# Fitting a nanobody to a DUF6578 domain

The surface this nanobody covers is made mostly of β-strands, with a few neighbouring loop residues, and it mixes hydrophobic and charged side chains. It belongs to a DUF6578 domain-containing protein from Micropruina sp. All structures and outcomes here are computed predictions, untested by experiment.

Target sequence: MTVEIVVGGWEHECCGPEIRLNDIVRWDVRAGADGVRHATHHQVEDVSGTVRGRVAELALLDQATGGRIPIDRVPSGGALVGNQAADDPMVTRLDTGETVRLSGAAQFLVCVQPG

Starting nanobody: EVQLLESGGGLVQAGDSLRLSCAASGRTSRIAIMGWFRQAPGKEREFVAAIEWGEDISYYADSVKGRFTISRDNAKNTVYLQMNSLKPEDTAIYYCAAAEPGGVFSASSRRGYNYWGQGTQVTVSS

Backbone model:
């Protein structure tokens, strides 16, 4: 059973690392207004739990449709906003094989298999 | 400033065991995770194992699960890697690493770790 976590917004732009399939992670999460888990870099009072496991799926969220586009990696926040970063904002769509350049507006779904 | 010092490497035969140690010194109060990476000749540094300092939670690469055990002694600021049933493929320089992780941390990514030791050689002959 996987746990779905949203990654994006100002926290990812500020401080978010590159995320790859099969990464072994420990993430603090908060419940957003939508009830969906969001990764958070801030150890603040709104942290609702910690998710530990292996990244099993990555998707780019299409905010207009709610659709999910499977991708090979989530770029770091720095790469997405054009700051100094070791990685770049290019991702490969796994459904088409096409390479897409992403920006800081992008949001992602990360599916973590616990354990 | 944190310093990490590995020990316990050496030359052994396939099937043998070794125990690595890594002692942390300096400003260690913010360290929350310690672990081990390894680098074989011609390969990139890869994750082996990590342990949380505040909880009994350990992480392992698939290639070492069931053979390696990570443990810690908080009083000594030391982490250990017990390596059993060693294979020639385990030959590498083993690096101790430590992290002051934020809320979004990848235990398997070297980029998540703030401090690194100089490494200790493990050689497993067939």
């Amino acid at each position: 059973m996987t746990v779905e976590i949203v990654v994006g917004g100002w926290e990812h732009e500020c401080c978010g690392p590159e995320i790859r399939l099969n990464d072994i992670v420990r993430w603090d999460v908060r419940a957003g207004a939508d009830g969906v888990r969001h990764a958070t870099h801030h150890q603040v009072e709104d942290v609702s739990g910690t998710v530990r496991g292996r990244v099993a799926e990555l998707a780019l969220l299409d905010q207009a449709t709610g659709g999910r586009i499977p991708i090979d990696r989530v770029p770091s926040g720095g790469a997405l906003v054009g700051n100094q970063a070791a990685d770049d904002p290019m991702v490969t769509r796994l459904d088409t094989g096409e390479t897409v350049r992403l920006s800081g507006a992008a949001q992602f779904l990360v599916c973590v298999q616990p354990g | 400033e944190v310093q990490l010092l590995e020990s316990g490497g050496g030359l052994v035969q396939a099937g043998d065991s070794l125990r690595l140690s890594c002692a942390a010194s300096g400003r260690t109060s913010r360290i929350a995770i310690m672990g081990w990476f390894r680098q074989a000749p011609g390969k990139e540094r890869e994750f082996v194992a990590a342990i949380e300092w505040g909880e009994d939670i350990s992480y392992y690469a698939d290639s070492v699960k069931g053979r390696f055990t990570i443990s810690r002694d908080n009083a000594k600021n030391t982490v250990y890697l017990q390596m059993n049933s060693l294979k020639p493929e385990d030959t590498a320089i083993y690096y101790c690493a430590a992290a002051e992780p934020g809320g979004v941390f990848s235990a398997s990514s070297r980029r998540g770790y703030n401090y690194w030791g100089q490494g200790t050689q493990v050689t497993v002959s067939s």

Numbering runs sequentially along each chain, without an antibody scheme. At the start, the binder's CDR3 loop lies along the target strand from Ile24 to Asp28, pairing backbone to backbone, while CDR2 meets target Arg52. Each step makes replacements in the binder and is compared with the running best, initially the starting nanobody.

## 1. Ser108Lys

In CDR3, Ser108 rests against target Ile24 and hydrogen-bonds to its backbone. All told, the Ser108Lys variant is predicted to bind much more weakly, and is dropped. No reliable binding arrangement emerges. A long lysine probably cannot replace a short hydrogen-bonding group so near the strand.

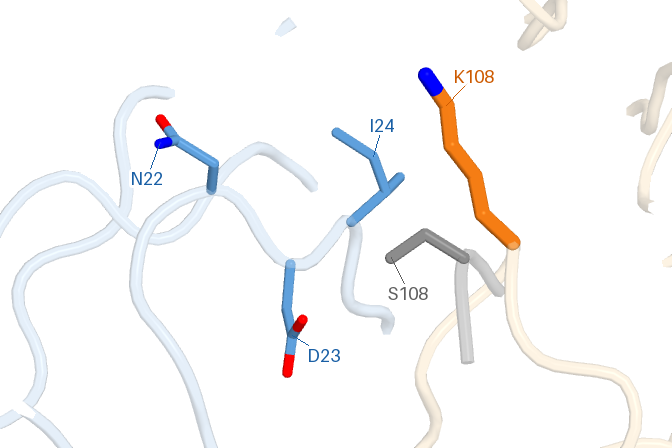
Ser108Lys beside target Asn22, Asp23 and Ile24, with the old side chain gray, the new one orange and target residues blue. Dashes in these pictures mark polar contacts in a single prediction; only those that persist from model to model count as bonds in the text.

## 2. Gly102Gln

Gly102 of CDR3 only grazes target Arg26 and Gln43. For this binder, Gly102Gln is predicted to help binding, and it enters the running best. The glutamine merely brushes target Arg26 and Asp28. Binder Val104 gains contact with target Thr40, while binder Glu55 loses its salt bridge to target Arg52. These contacts do not clearly explain the gain.

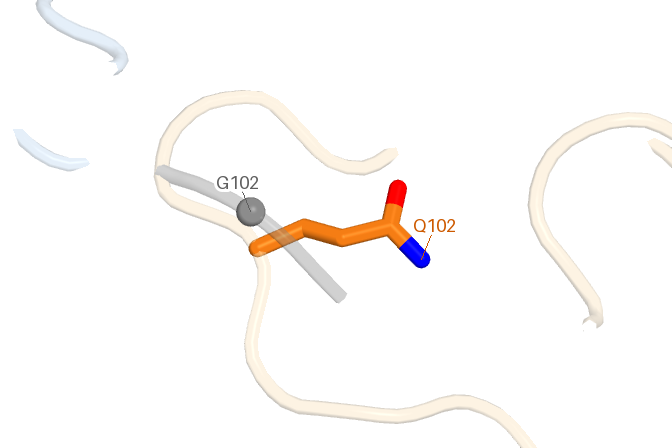
Gly102Gln, with no target residue close enough to be drawn.

## 3. Phe105Gln, Ser106Tyr and Ser108Met

Phe105 pairs its backbone with target Arg26, Ser106 skims target residues 23 to 25, and Ser108 holds target Ile24. When these replacements are introduced, predicted binding is greatly weakened, so none is kept. The binder finds no dependable placement. Losing the serine's hydrogen bond at 108 may contribute, but the replacements cannot be judged separately.

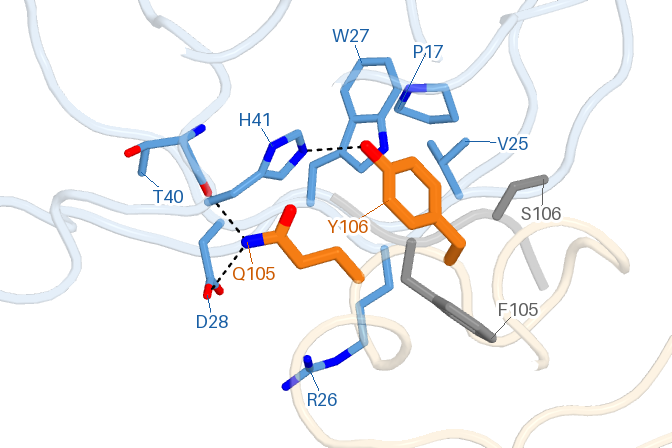
Phe105Gln and Ser106Tyr near target Pro17, Val25, Arg26 and Trp27.

## 4. Glu52Leu, Tyr59Ile and Ser106Thr

In CDR2, Glu52 forms salt bridges with target Arg26 and Arg52, and Tyr59 lies against target Ile24 and Arg52, hydrogen-bonding to the latter. Ser106 makes only light contact. Swapping in this trio is expected to leave a far weaker binder, and it is discarded. The binder shifts: Leu52 and Ile59 settle on target Ile24, and Thr106 hydrogen-bonds to target Trp27. Removing partners of the target's arginines plausibly unseats CDR2.

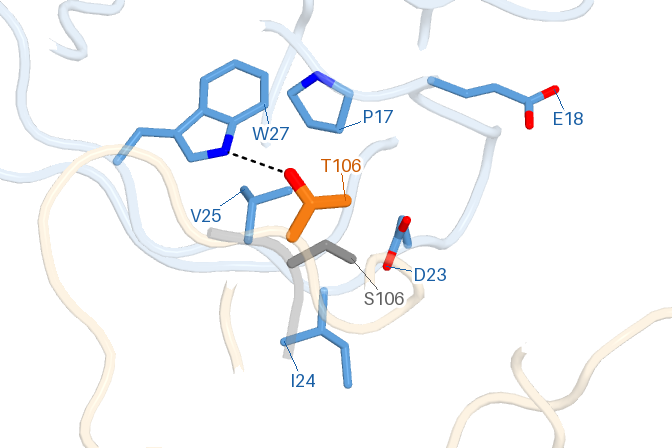
Ser106Thr among target Pro17, Asp23, Val25 and Trp27.

## 5. Gly103Ile, Ser108Asp and Asn114His

Gly103 pairs its backbone with target Asp28, Ser108 bonds to target Ile24, and Asn114, later in CDR3, has no lasting contact. All told, this variant is predicted to bind far more weakly and is set aside. Its position on the target is uncertain. Branched isoleucine may strain the loop, or aspartate may repel target Asp23, but neither effect is isolated.

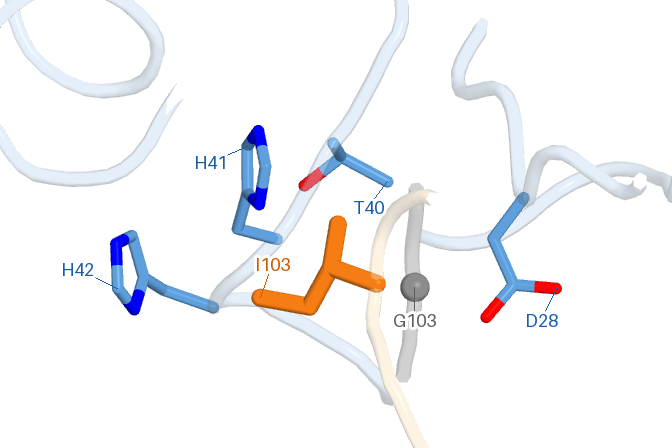
Gly103Ile laid onto the earlier design's pose, near target Asp28, Thr40, His41 and His42.

## 6. Tyr59Met

Tyr59 spans target Ile24 and Arg52. For this binder, Tyr59Met is computed to hinder binding severely, so tyrosine stays. The binder moves, with Met59 lying on target Asn22, Asp23 and Ile24, and binder Ile57 leaving target Arg52. Since step 4 also removes the ring and shifts the binder, an aromatic side chain here probably helps position CDR2.

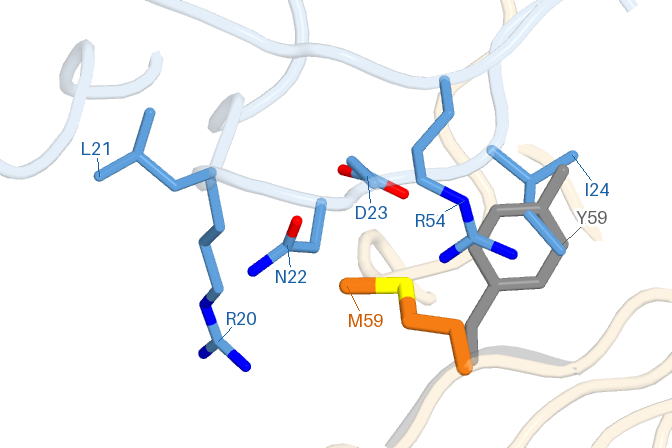
Tyr59Met near target Asn22, Asp23 and Ile24, with the old binder laid onto the new pose.

## 7. Ile57Val, Tyr59Phe and Ala107Leu

Ile57 of CDR2 leans on target Arg52, Tyr59 hydrogen-bonds to that arginine, and Ala107 pairs its backbone with target Ile24. When these replacements enter the running best, predicted binding is weakened, and they are not retained. Leu107 adds packing on target Ile24, Val25 and Arg26. However, Val57 scarcely reaches target Arg52, and Phe59 keeps the ring contacts without the hydrogen bond. The CDR2 losses may outweigh the added packing.

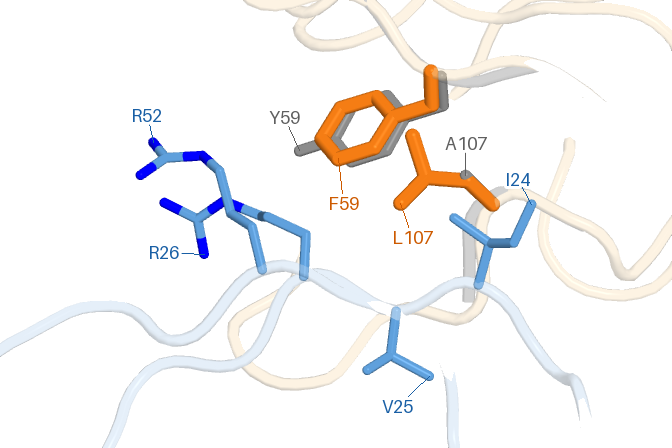
Tyr59Phe and Ala107Leu with target Ile24, Val25, Arg26 and Arg52.

## 8. Phe105Leu

Phe105 engages target Arg26 through its backbone. Swapping in Phe105Leu is predicted to give a weaker binder, so phenylalanine remains. The backbone bond survives, though binder Glu52 loses its salt bridge to target Arg26. The effect may be indirect, through the positioning of that arginine.

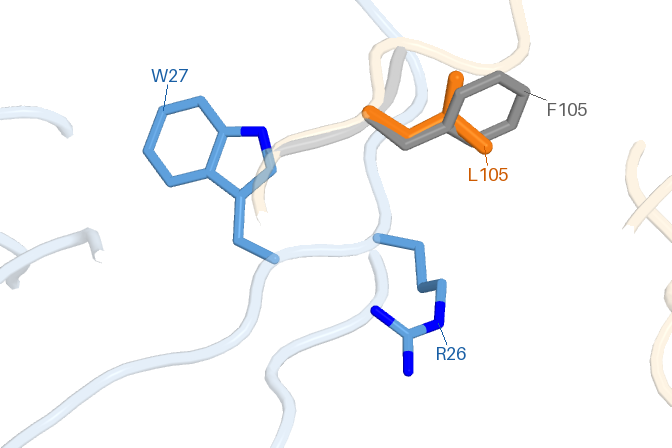
Phe105Leu beside target Arg26 and Trp27.

## 9. Ser108Asn

Ser108 touches target Ile24 and bonds to its backbone. All told, the Ser108Asn variant is predicted to bind more strongly, and becomes the running best. Asn108 still bonds to the Ile24 backbone, and now also touches and hydrogen-bonds to target Asp23. A compact, neutral amide seems to extend the polar contacts without the length of lysine or methionine, or the charge of aspartate.

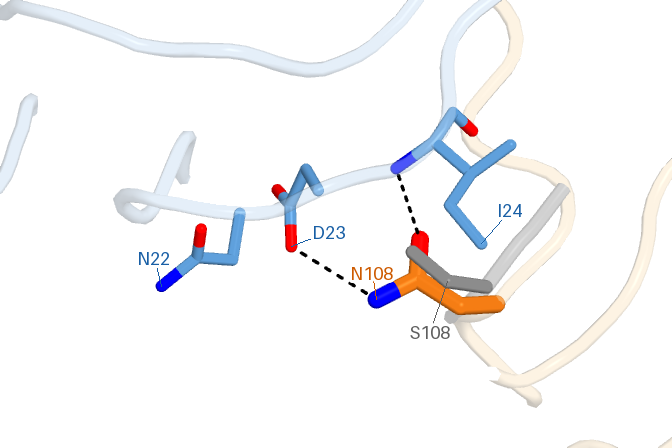
Ser108Asn beside target Asn22, Asp23 and Ile24.

## 10. Gly103Arg, Phe105Tyr and Arg111Asn

Gly103 and Phe105 pair with the backbone of target Asp28 and Arg26, while Arg111 of CDR3 just brushes target Ala86. For this binder, the combination is predicted to hinder binding greatly, and is dropped. Arg103 gains a salt bridge to target Asp28, Tyr105 keeps its backbone bond, and Asn111 has no steady partner. Meanwhile, binder Glu52 loses target Arg26 and Tyr59 loses its hydrogen bond. The new salt bridge apparently cannot offset the other changes.

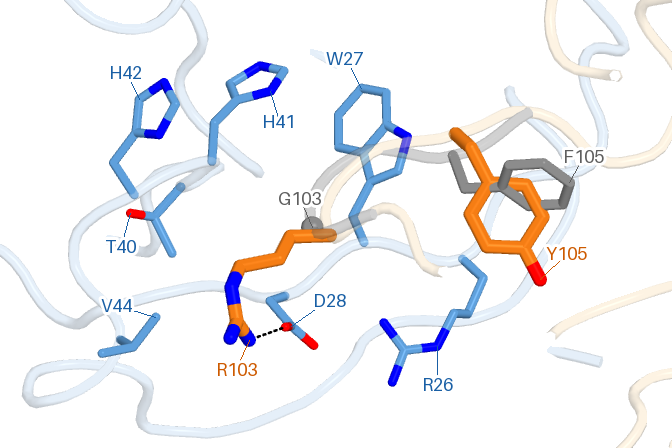
Gly103Arg and Phe105Tyr near target Arg26, Asp28, His41 and Val44.

## 11. Phe105Leu alongside Asn108

Phe105 still bonds to the backbone of target Arg26. When Phe105Leu is introduced into this running best, predicted binding is weakened, and the replacement is not kept. Leu105 preserves the bond, and binder Ser106 gains a hydrogen bond to target Asp23. This time the Glu52 salt bridge is not lost, so the contacts leave leucine's cost unexplained.

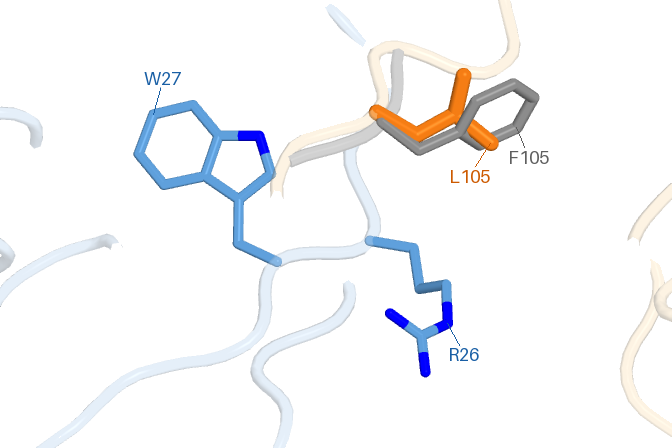
Phe105Leu next to target Arg26 and Trp27.

## 12. Gly103His

Gly103 meets target Asp28 by backbone alone. Swapping in Gly103His is expected to leave a weaker binder, so glycine stays. Histidine keeps the pairing, adds a hydrogen bond to Asp28 and presses against target His41 and His42. Extra contact is not always a gain: the loop may need glycine's flexibility or small size here.

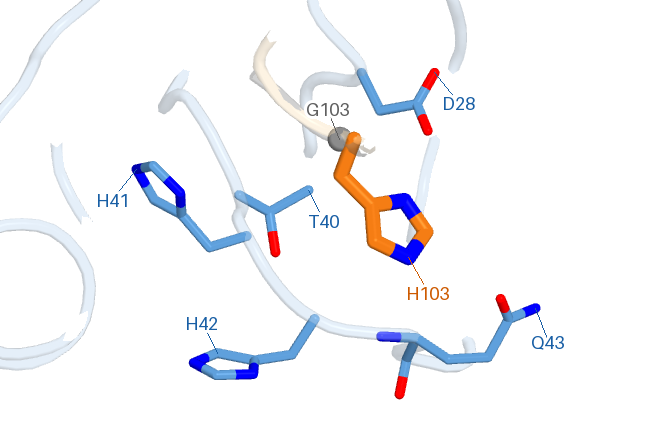
Gly103His near target Asp28, His41 and His42.

## 13. Phe105Leu, Ser106Ile and Ala107Ile

Phe105 and Ala107 pair with target Arg26 and Ile24, Ala107 also rests on Ile24, and Ser106 between them hardly touches the strand. All told, this variant is predicted to bind far more strongly, and all three replacements join the running best.

The backbone pairing holds. Leu105 lies against target Arg26, Ile106 against Pro17, Ile19 and Asp23, and Ile107 against Ile24 and Val25. Binder Arg111 gains a bond to the backbone of target Glu18, while Tyr59 gives up its hydrogen bond. Isoleucine is hydrophobic and favors strand geometry, which probably suits this surface. Leu105 alone was unfavorable, so the gain likely involves the isoleucines, though neither is tested singly.

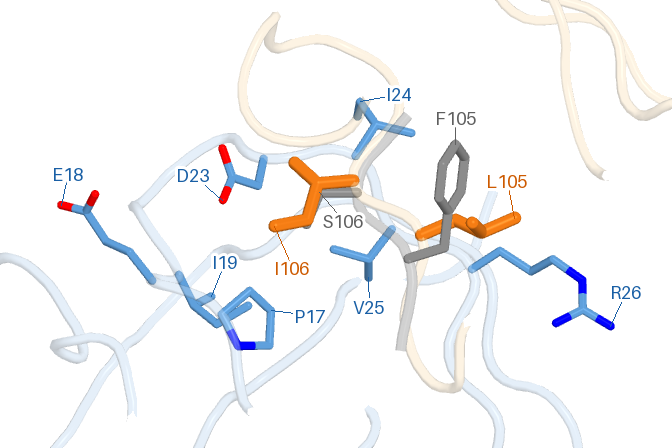
Ser106Ile and Phe105Leu with target Pro17, Ile19, Asp23 and Arg26.

## 14. Arg111Lys

Arg111 now bonds to the backbone of target Glu18, forms a salt bridge with Asp23, and touches Glu18 and the like-charged Arg20. For this binder, Arg111Lys is predicted to hinder binding, so arginine is retained. Lys111 only grazes target Glu18. Charge alone seems insufficient, as arginine's broad guanidinium group can engage several partners at once.

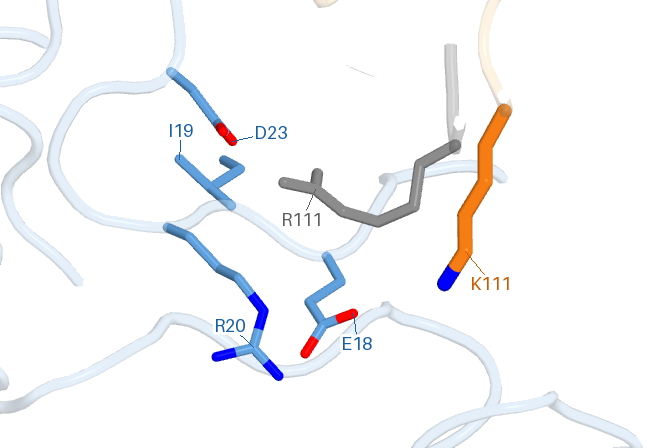
Arg111Lys near target Glu18, Arg20 and Asp23.

## 15. Leu105Glu, Ile106Ser and Asn108Lys

Leu105 lies on target Arg26, Ile106 covers target Pro17 and Ile19, and Asn108 bonds to the backbone of target Asn22 and Ile24. When these replacements are introduced, predicted binding is greatly weakened, and all are discarded. No trustworthy complex emerges. This echoes lysine at 108 in step 1, although lost hydrophobic packing could also contribute.

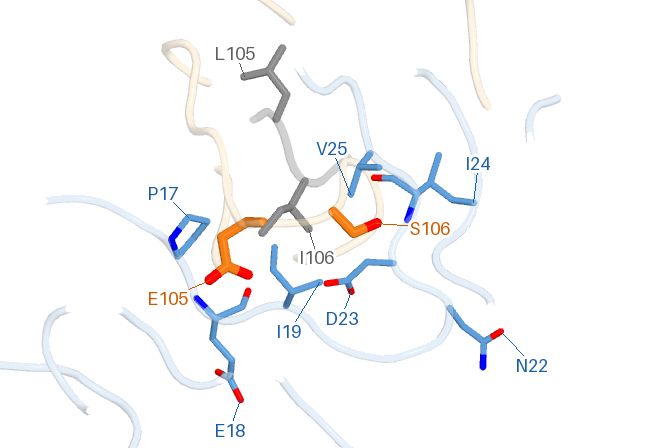
Ile106Ser and Leu105Glu laid onto the earlier design's pose, near target Pro17, Ile19 and Asp23.

## 16. Gly103Arg, Leu105Phe and Ile106Phe

Gly103 pairs with target Asp28, Leu105 touches target Arg26, and Ile106 sits on target Pro17, Ile19 and Asp23. Swapping in this set is expected to leave a much weaker binder, and it is dropped. Arg103 again forms a salt bridge with Asp28, and Phe106 reaches further, to target Val25 and Trp27. Yet Phe105 keeps only its backbone bond, and binder Val104 and Ile107 lose target Val25. The added bulk may spoil a close fit.

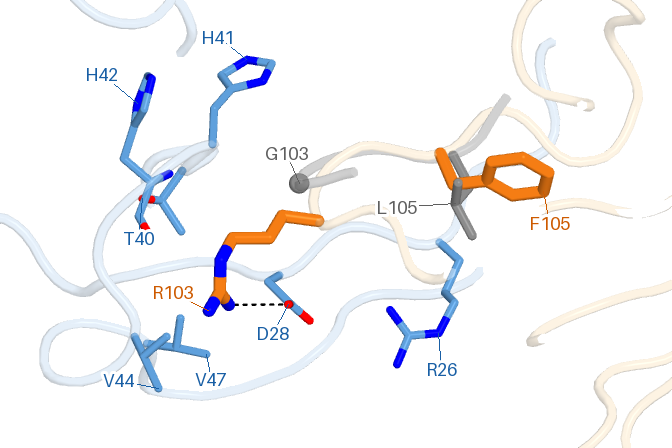
Gly103Arg and Leu105Phe near target Arg26, Asp28, His41 and His42.

## 17. Leu105Gly

Leu105 meets target Arg26 with both backbone and side chain. All told, the Leu105Gly variant is predicted to bind more weakly, so leucine stays. Gly105 keeps the backbone bond, but binder Gly103 unpairs from target Asp28, and Val104 loses its packing on target Val25 and Trp27. A substantial side chain at 105 probably steadies this stretch.

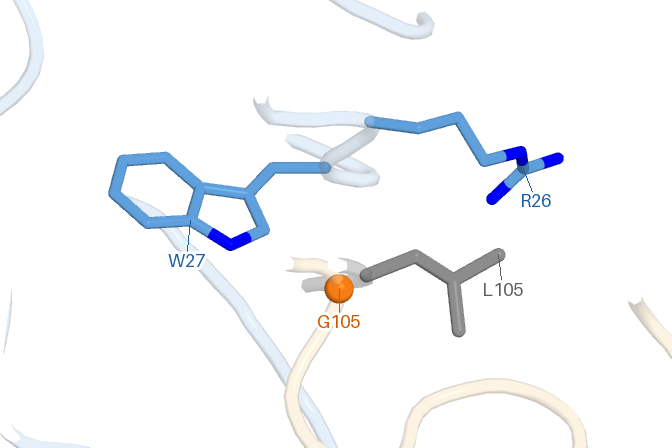
Leu105Gly beside target Arg26 and Trp27.

## 18. Val104Ile, Leu105Ala and Ile106Arg

Val104 nestles against target Pro17, Val25 and Trp27, with Leu105 on target Arg26 and Ile106 on Pro17, Ile19 and Asp23. For this binder, the three replacements are predicted to hinder binding severely, and none is kept. Ile104 trades target Val25 for Ala39 and His41, Ala105 keeps only its backbone bond, and Arg106 touches just Pro17. Binder Arg111 loses its bonds to target Glu18 and Asp23. Poorer hydrophobic packing may be disturbing the polar contacts nearby.

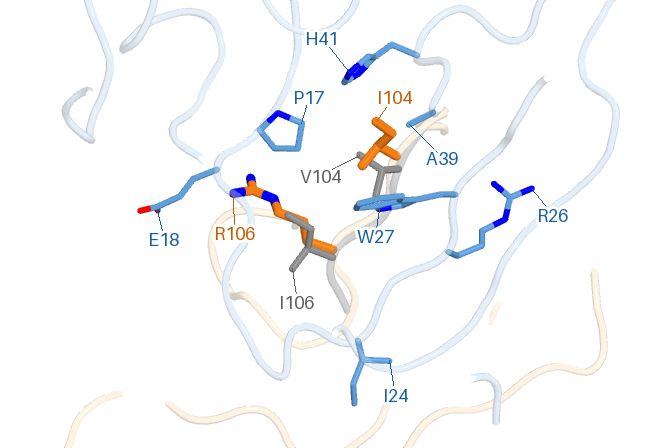
Val104Ile and Ile106Arg near target Pro17, Glu18, Trp27 and His41.

## What this target wants

The best design overall comes from step 13 and carries Gly102Gln, Phe105Leu, Ser106Ile, Ala107Ile and Ser108Asn. It is predicted to bind far more strongly than the start, with a confidently modelled interface.

Final nanobody: EVQLLESGGGLVQAGDSLRLSCAASGRTSRIAIMGWFRQAPGKEREFVAAIEWGEDISYYADSVKGRFTISRDNAKNTVYLQMNSLKPEDTAIYYCAAAEPQGVLIINSRRGYNYWGQGTQVTVSS

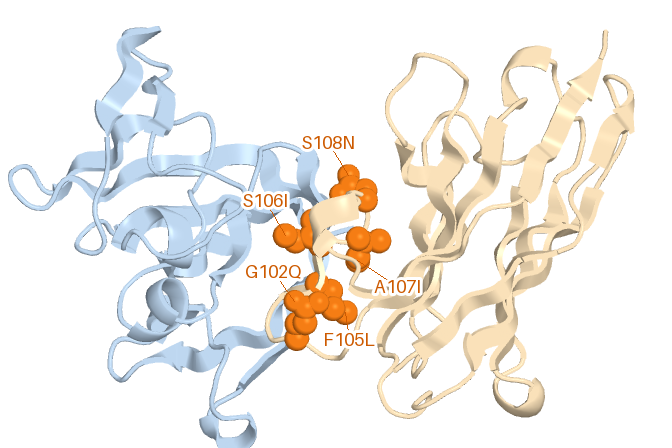
The whole final complex, with the target pale blue, the binder pale orange and side chains that differ from the start as orange spheres.

The predictions favor a CDR3 that pairs with the target strand, joining the backbones of binder residues 103, 105 and 107 to target Asp28, Arg26 and Ile24. They favor glycine at 103, followed by medium-sized hydrophobic side chains: Val104, Leu105, Ile106 and Ile107 together cover target Pro17, Ile19 and residues 23 to 27. Leucine at 105 is supported only alongside the isoleucines; without them, phenylalanine fares better. Glutamine beats glycine at 102 for unclear reasons.

On the polar side, the predictions favor a short, neutral hydrogen-bonding residue at 108, preferably asparagine, and arginine at 111 to meet target Glu18 and Asp23. In CDR2, the favored design keeps Glu52, Glu55 and Ile57 against target Arg52, with Glu52 also meeting Arg26 and the Tyr59 ring on Ile24.

The predictions argue against lysine at 108 or 111, glycine at 105, bulk at 103 and removing the ring at 59. Phenylalanine and arginine at 106 also look doubtful, though each is tried only in combination.